Side-chain choices for a minibinder to the acetolactate synthase small subunit

The surface that this binder covers on the acetolactate synthase small subunit from Bacteroidota includes a helix, the strand that follows it, and further strands and loops from later in the chain. The binder is an 89-residue miniprotein. Its structures and the binding effects of each change are evaluated by computer, not measured.

The target sequence is: MKRYTIFVITENFIGILNRITIIFTRRGINIDALTASESRLEGIHRITIEVTASEDTVIQLVNQIEKIIDVIKAFYHEDESVVYQEIALYKIPVSRLDGGLEKIIRQHNAKIIAAEPDFVVLELTGHKEQTQELLEILKGYGLLEFARSGRVAVAKRMLTIDSFVK

The starting binder is: SAEELRARVEAVVERFANRGGDPRRRARVLLFFEYDDGSITISVFLAYGSQQMTLTLAALAGRSPEEILRTLLQNLEVADAFLKDREAQ

Here is the predicted structure of the unmutated complex.
């Protein structure tokens, strides 16, 4: 059992999502996170699916997904073969904003994206390990709220969506 | 505006969570983020009973607020149905 990222390149986003979820349901496999994003080509969408399963199961899932009408291409990678990021937001009381916290923000490449009289909101884009590390640190600064997205990912290989589209 | 769209997004998710008065359904906006180029990422926590998922619409660009809301609701409905089916198994 390992974490895999399944990529789906498709024209009909909504219809494809229905078909994909049916495949996972029939096999009794959880979807840990699903991200739909615009691609560089108009009318072409990327769906990124995080799943924990055996490699044999993931191969079967990808094969079934690729047979769906309107799917241009489906493939999978282990974490080592993808470039991915998530977005994390952290709400911190202004009373805790001091020189130590400012140094932490700079060291982790986070940034202040909102400031209100009583709190600030920090943003960090990175891997879950990085956003989690900052989360644990910020708990010591009176963390008021935390939110995390699913991953947005591209493969490490030199491939383009253009190569899959006729 | 982004503030207006955020409020509408939260309202759609809240109404979805309360649909039919089913206490097993839970949904909440995790993230609404506008990039400098005007594109938007929306992330939602979705659960039904013991089943849960994070659903993200990432880097939406060139879309009207109405189109974004319609797409969000459609994705919520599909994800919810998936979670309900998983819970029934």
């Amino acid at each position: 059992m390992k974490r895999y990222t399944i990529f789906v390149i498709t024209e009909n986003f909504i219809g494809i999502l229905n078909r994909i979820t049916i495949i996972f349901t029939r096999r009794g496999i959880n979807i840990d996170a699903l991200t739909a994003s615009e691609s560089r080509l108009e009318g072409i969408h990327r769906i990124t699916i995080e799943v924990t399963a055996s490699e044999d199961t993931v191969i079967q899932l990808v094969n079934q997904i690729e047979k769906i009408i309107d799917v241009i291409k489906a493939f999978y990678h282990e974490d080592e073969s993808v470039v991915y990021q998530e977005i994390a937001l952290y709400k911190i009381p202004v009373s805790r904003l001091d020189g130590g916290l400012e140094k932490i923000i700079r060291q982790h490449n986070a940034k202040i994206i909102a400031a209100e009289p009583d709190f600030v909101v920090l943003e960090l884009t990175g891997h879950k390990e990085q956003t989690q590390e900052l989360l644990e640190i910020l708990k010591g600064y009176g963390l008021l709220e935390f939110a995390r997205s699913g991953r947005v990912a591209v493969a490490k290989r030199m491939l383009t969506i253009d190569s899959f589209v006729k | 505006s982004a503030e207006e769209l955020r409020a509408r997004v939260e309202a759609v998710v809240e109404r979805f969570a309360n649909r039919g008065g089913d206490p097993r359904r839970r949904a909440r906006v995790l993230l609404f983020f506008e990039y400098d180029d005007g594109s938007i990422t929306i992330s939602v926590f979705l659960a039904y009973g013991s089943q849960q998922m994070t659903l993200t619409l990432a880097a939406l660009a060139g879309r009207s607020p109405e189109e974004i809301l319609r797409t969000l609701l459609q994705n919520l409905e599909v994800a919810d149905a998936f979670l309900k089916d998983r819970e029934a198994q």

We follow a ranked series of candidates, each built on and compared with the working design, meaning the best so far. Changes are always in the binder, and they come in pairs that share one outcome. The starting binder has no reliably predicted position on the target.

Where tryptophan is put in place of Leu55 and leucine in place of Val78, predicted affinity slips. Both side chains grow, the first on binder strand 3 and the second on helix 2. Neither design can be placed reliably, so contacts cannot explain the loss. We keep the starting design.

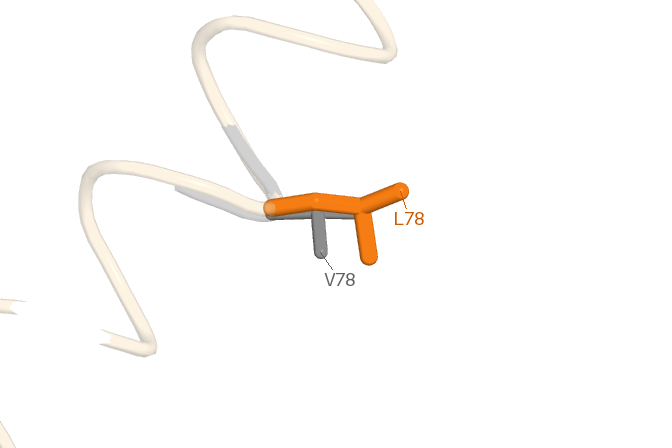
An overlay shows leucine in place of Val78, with the old side chain gray and the new one orange; target residues, blue in other close-ups, are too distant to draw. Each close-up shows one of several predicted models, with close polar atoms joined by dashes; the text goes by what most predictions agree on, which may be fewer bonds.

With leucine in place of both Met53 and Thr54, the binder is predicted to underperform the working design. Strand 3 trades a flexible side chain and a hydroxyl-bearing one for branched hydrocarbons, but its placement remains too uncertain to interpret. The pair is dropped.

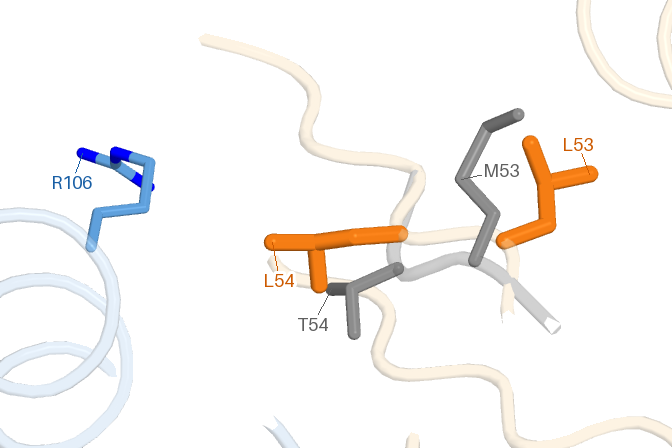
An overlay shows leucines in place of Met53 and Thr54, with target Arg106.

Leucine in place of both Phe33 and Phe82 gives a candidate whose modelled interaction with the target suffers. Strand 1 and helix 2 each lose an aromatic ring. Again there are no trustworthy contacts to consult, and the starting design stays.

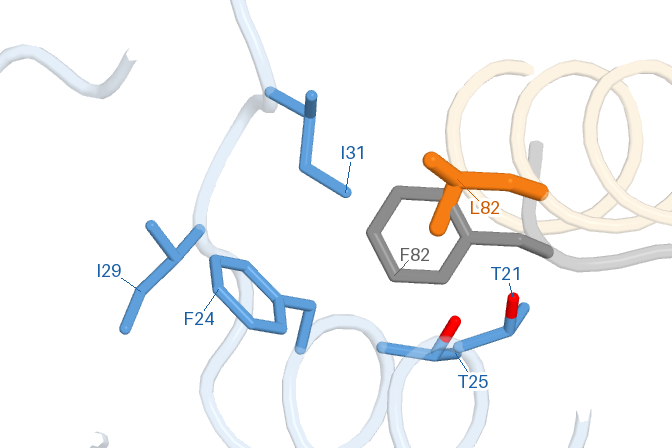
Leucine in place of Phe82 appears with target Thr21, Phe24, Thr25, Ile29 and Ile31.

For phenylalanine in place of Leu31 and histidine in place of Thr56, the prediction flags a loss of affinity. These changes add rings to strands 1 and 3. The binding geometry is still unresolved, leaving the cause open, and neither is kept.

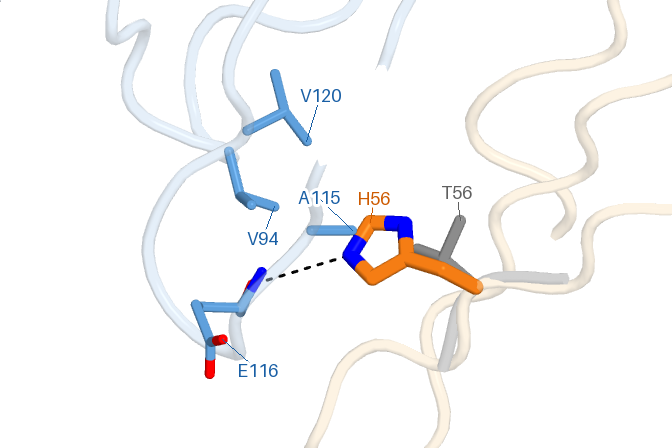
An overlay shows histidine in place of Thr56, with target Val94, Ala115, Glu116 and Val120.

Where asparagine stands in place of both Thr56 and Ala58, predicted affinity climbs sharply. The binder now has a well-defined position, with strand 3 paired against a target strand. Its Asn56 makes backbone hydrogen bonds with target Leu34 and Ala36, and its Asn58 continues the ladder with target Ala36 and Glu38. Asn56 also hydrogen-bonds to target Thr35 and the Gly150 backbone, while Asn58 packs against and bonds to target Ser37. Amides plausibly suit these hydroxyl-bearing neighbours, though we cannot divide the credit. This becomes the working design.

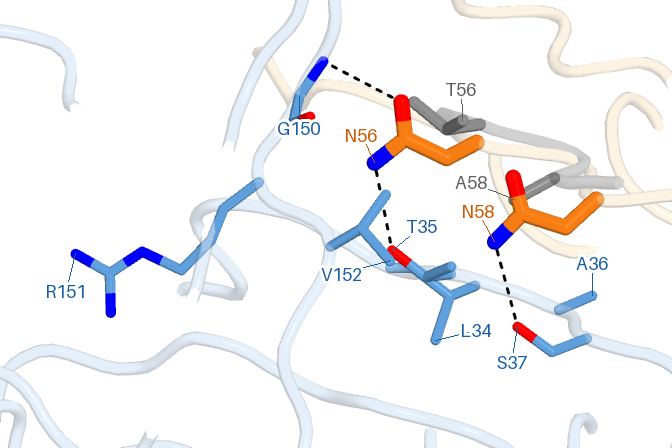
Asparagines in place of Thr56 and Ala58 appear with target Leu34 through Ser37 and Gly150 through Val152.

With glutamine in place of both Met53 and Asp85, the binder is expected to fall far below the working design. Beforehand, Met53 on strand 3 rests against target Ile31, and Asp85 on helix 2 only grazes target Thr25. Afterwards the binder cannot be placed with confidence. Making a hydrophobic contact polar is one possible cause. We discard both changes.

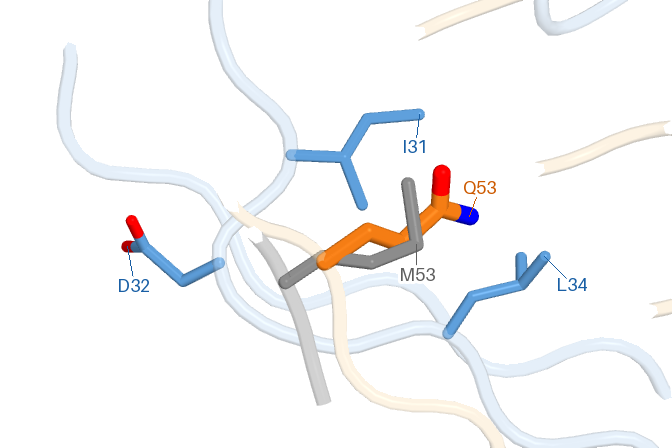
An overlay shows glutamine in place of Met53, with target Ile31, Asp32 and Leu34.

Given histidine in place of Leu60 and threonine in place of Val78, the computed interaction suffers badly. In the working design, loop residue Leu60 lies against target Glu38 and bonds to it through the backbone, while Val78 meets target Leu17 and Asn18. The candidate has no dependable placement. Threonine resembles valine in shape, so its polarity may be the trouble, but histidine could also be responsible. Neither goes forward.

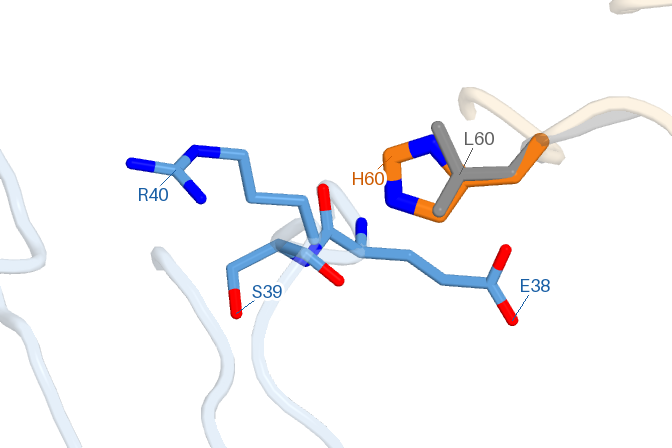
An overlay shows histidine in place of Leu60, with target Glu38, Ser39 and Arg40.

For threonine in place of Ser43 and asparagine in place of Val78, the prediction signals a large affinity loss. Ser43, on strand 2, touches target Ser149 and bonds to the target's Gly150 backbone before the change. Afterwards the geometry is again uncertain. A second polar replacement for Val78 hints that the patch at target Leu17 prefers hydrocarbon. The working design stands.

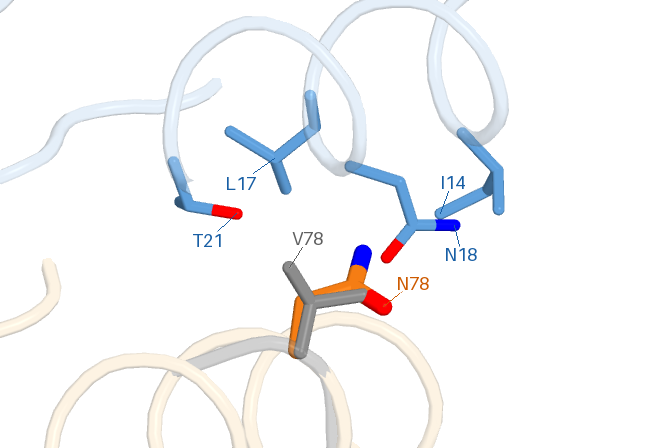
An overlay shows asparagine in place of Val78, with target Ile14, Leu17, Asn18 and Thr21.

Where threonine goes in place of Asn56 and methionine in place of Asn75, predicted affinity rises. The restored Thr56 keeps the backbone pairing and the bond to target Gly150, losing the hydrogen bond to target Thr35 while still touching it. Asn56 is therefore not essential for pairing here. On helix 2, Met75 retains the contact with target Phe13 and also reaches target Ala36. A flexible, nonpolar chain may fit these hydrophobic partners better than an amide does. Although binder Gln89 stops packing against target Thr25, both changes are carried forward.

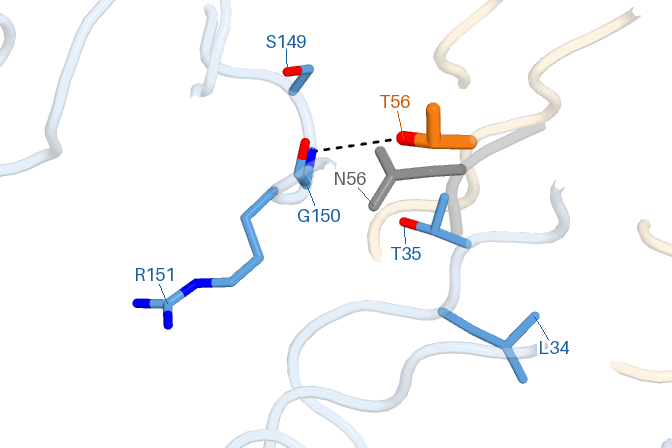
Threonine in place of Asn56 appears with target Leu34, Thr35 and Ser149 through Arg151.

With phenylalanine in place of Leu60 and asparagine in place of Phe82, the binder greatly underperforms the working design in the prediction. Phe60 keeps the contacts with target Glu38 and adds target Ser39. Phe82 spans target Thr21, Phe24, Thr25 and Ile31, whereas Asn82 reaches only the two threonines, and its new hydrogen bonds probably cannot repay the lost hydrophobic packing. Elsewhere, binder Arg86 loses its hold on target Gly28. We set this candidate aside.

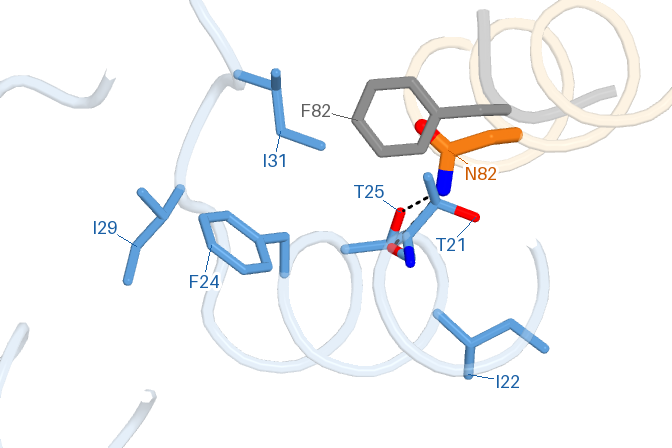
Asparagine in place of Phe82 appears with target residues including Thr21, Phe24, Thr25 and Ile31.

Isoleucine in place of Leu30 and glutamine in place of Ser43 leave the modelled interaction essentially unaffected. Position 30, on strand 1, only brushes the target near Ala147 with either side chain. Gln43 adds hydrogen bonds to the backbone of target Arg148 and Ser149, while binder Thr56 shifts its bond from target Gly150 to Ser149. Such bonds may gain little because they replace bonds to water. The working design is unchanged.

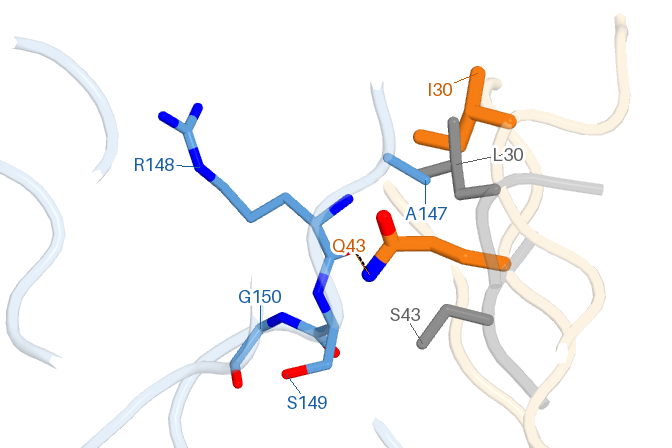
Glutamine in place of Ser43 and isoleucine in place of Leu30 appear with target Ala147 through Gly150.

For alanine in place of Tyr35 and leucine in place of Phe82, the prediction points to lower affinity. Tyr35, on strand 1, leans on target Ile87, but alanine makes no lasting contact. Of the target partners of Phe82, leucine keeps only Thr25, which suggests that being hydrophobic is not enough without the ring's reach. Binder Thr41 picks up a contact with target Ile87, apparently without compensating. Both rings stay in the working design.

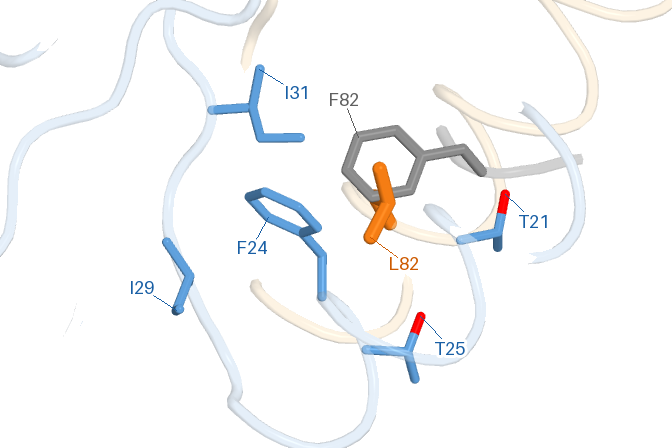
Leucine in place of Phe82 is drawn with target Thr21, Phe24, Thr25, Ile29 and Ile31.

Where valine sits in place of Tyr35 and glutamine in place of Val78, expected affinity slips. Val35, like alanine, fails to hold target Ile87. Gln78 still meets target Leu17 and Asn18 but loses the contact that valine now makes with target Thr21. Binder Phe32 gains target Ile87, while binder Leu31 leaves target Leu89. Poorer packing at either site could explain the result, and neither change is retained.

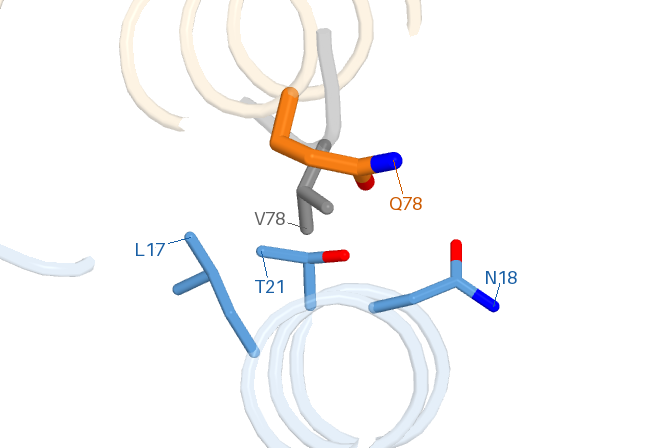
Glutamine in place of Val78 appears with target Leu17, Asn18 and Thr21.

With glutamate in place of Leu30 and arginine in place of Asp85, the binder is predicted to outperform the working design. Glu30, like leucine, scarcely reaches target Ala147 and Arg148. Whereas Asp85 only skims target Thr25, Arg85 lies against it and hydrogen-bonds to both it and target Thr21. Arginine's length and donor groups make it the likelier contributor, though no candidate tests it alone. We adopt both changes.

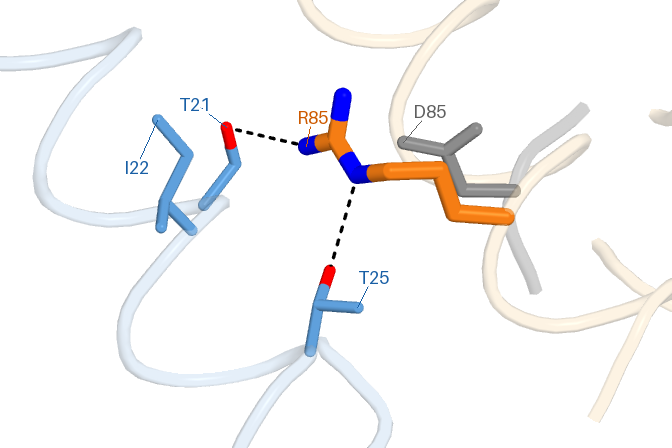
Arginine in place of Asp85 appears with target Thr21, Ile22 and Thr25.

Given methionine in place of Leu60 and tryptophan in place of Arg86, the computed interaction suffers. Met60 keeps the contacts with target Glu38 and extends to target Ser39 and Arg40. On helix 2, Arg86 hydrogen-bonds to the target's Gly28 backbone and Asn30, but Trp86 merely rests against Asn30. Binder Arg85 also loses its bond to target Thr25, and binder Phe33 and Thr54 lose some packing. A rigid ring may serve this target loop less well than a flexible donor. The pair is not kept.

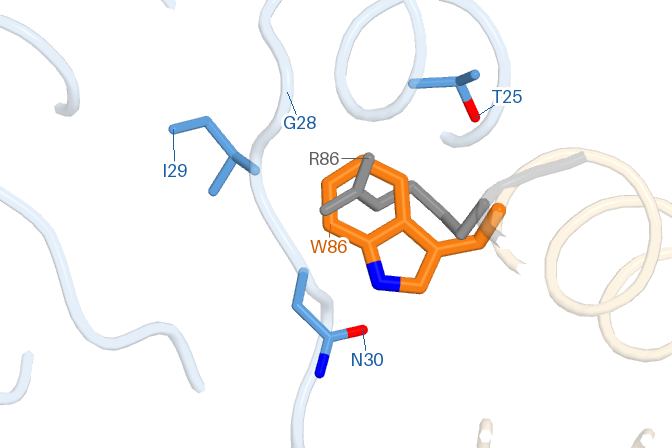
Tryptophan in place of Arg86 appears with target Thr25, Gly28, Ile29 and Asn30.

The best design overall has glutamate in place of Leu30, asparagine in place of Ala58, methionine in place of Asn75 and arginine in place of Asp85. It ranks far above the start in predicted binding, with a confidently modelled interface.

Its sequence is: SAEELRARVEAVVERFANRGGDPRRRARVELFFEYDDGSITISVFLAYGSQQMTLTLNALAGRSPEEILRTLLQMLEVADAFLKRREAQ

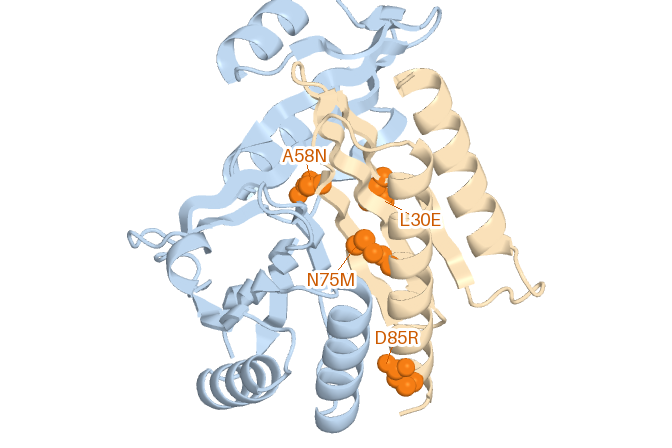
The final complex shows the target in pale blue and the binder in pale orange, with side chains that differ from the start as orange spheres.

The predictions favor a binder that pairs with the target strand from Asp32 to Glu38, here through the backbones of binder Thr54, Thr56 and Asn58, with an amide at position 58 for target Ser37. Alongside, nonpolar binder Met53 and Leu55 cover target Ile31 and Leu34, and binder Arg63 forms salt bridges with target Glu38 and Glu42. Large side chains at binder positions 31, 33 and 35 cover the target patch around Ile87, Leu89 and Ile113.

Along helix 2, the favored pattern is a flexible hydrophobe at 75, a compact valine at 78, an aromatic ring at 82, and long hydrogen-bond donors at 85 and 86. Because the changes are paired, each preference is an inference. With that caution, the predictions argue against polar or larger residues at 78, smaller ones at 35 or 82, tryptophan at 86, and replacing Met53 or Leu60. They also discourage giving up hydrophobic packing simply to add hydrogen bonds.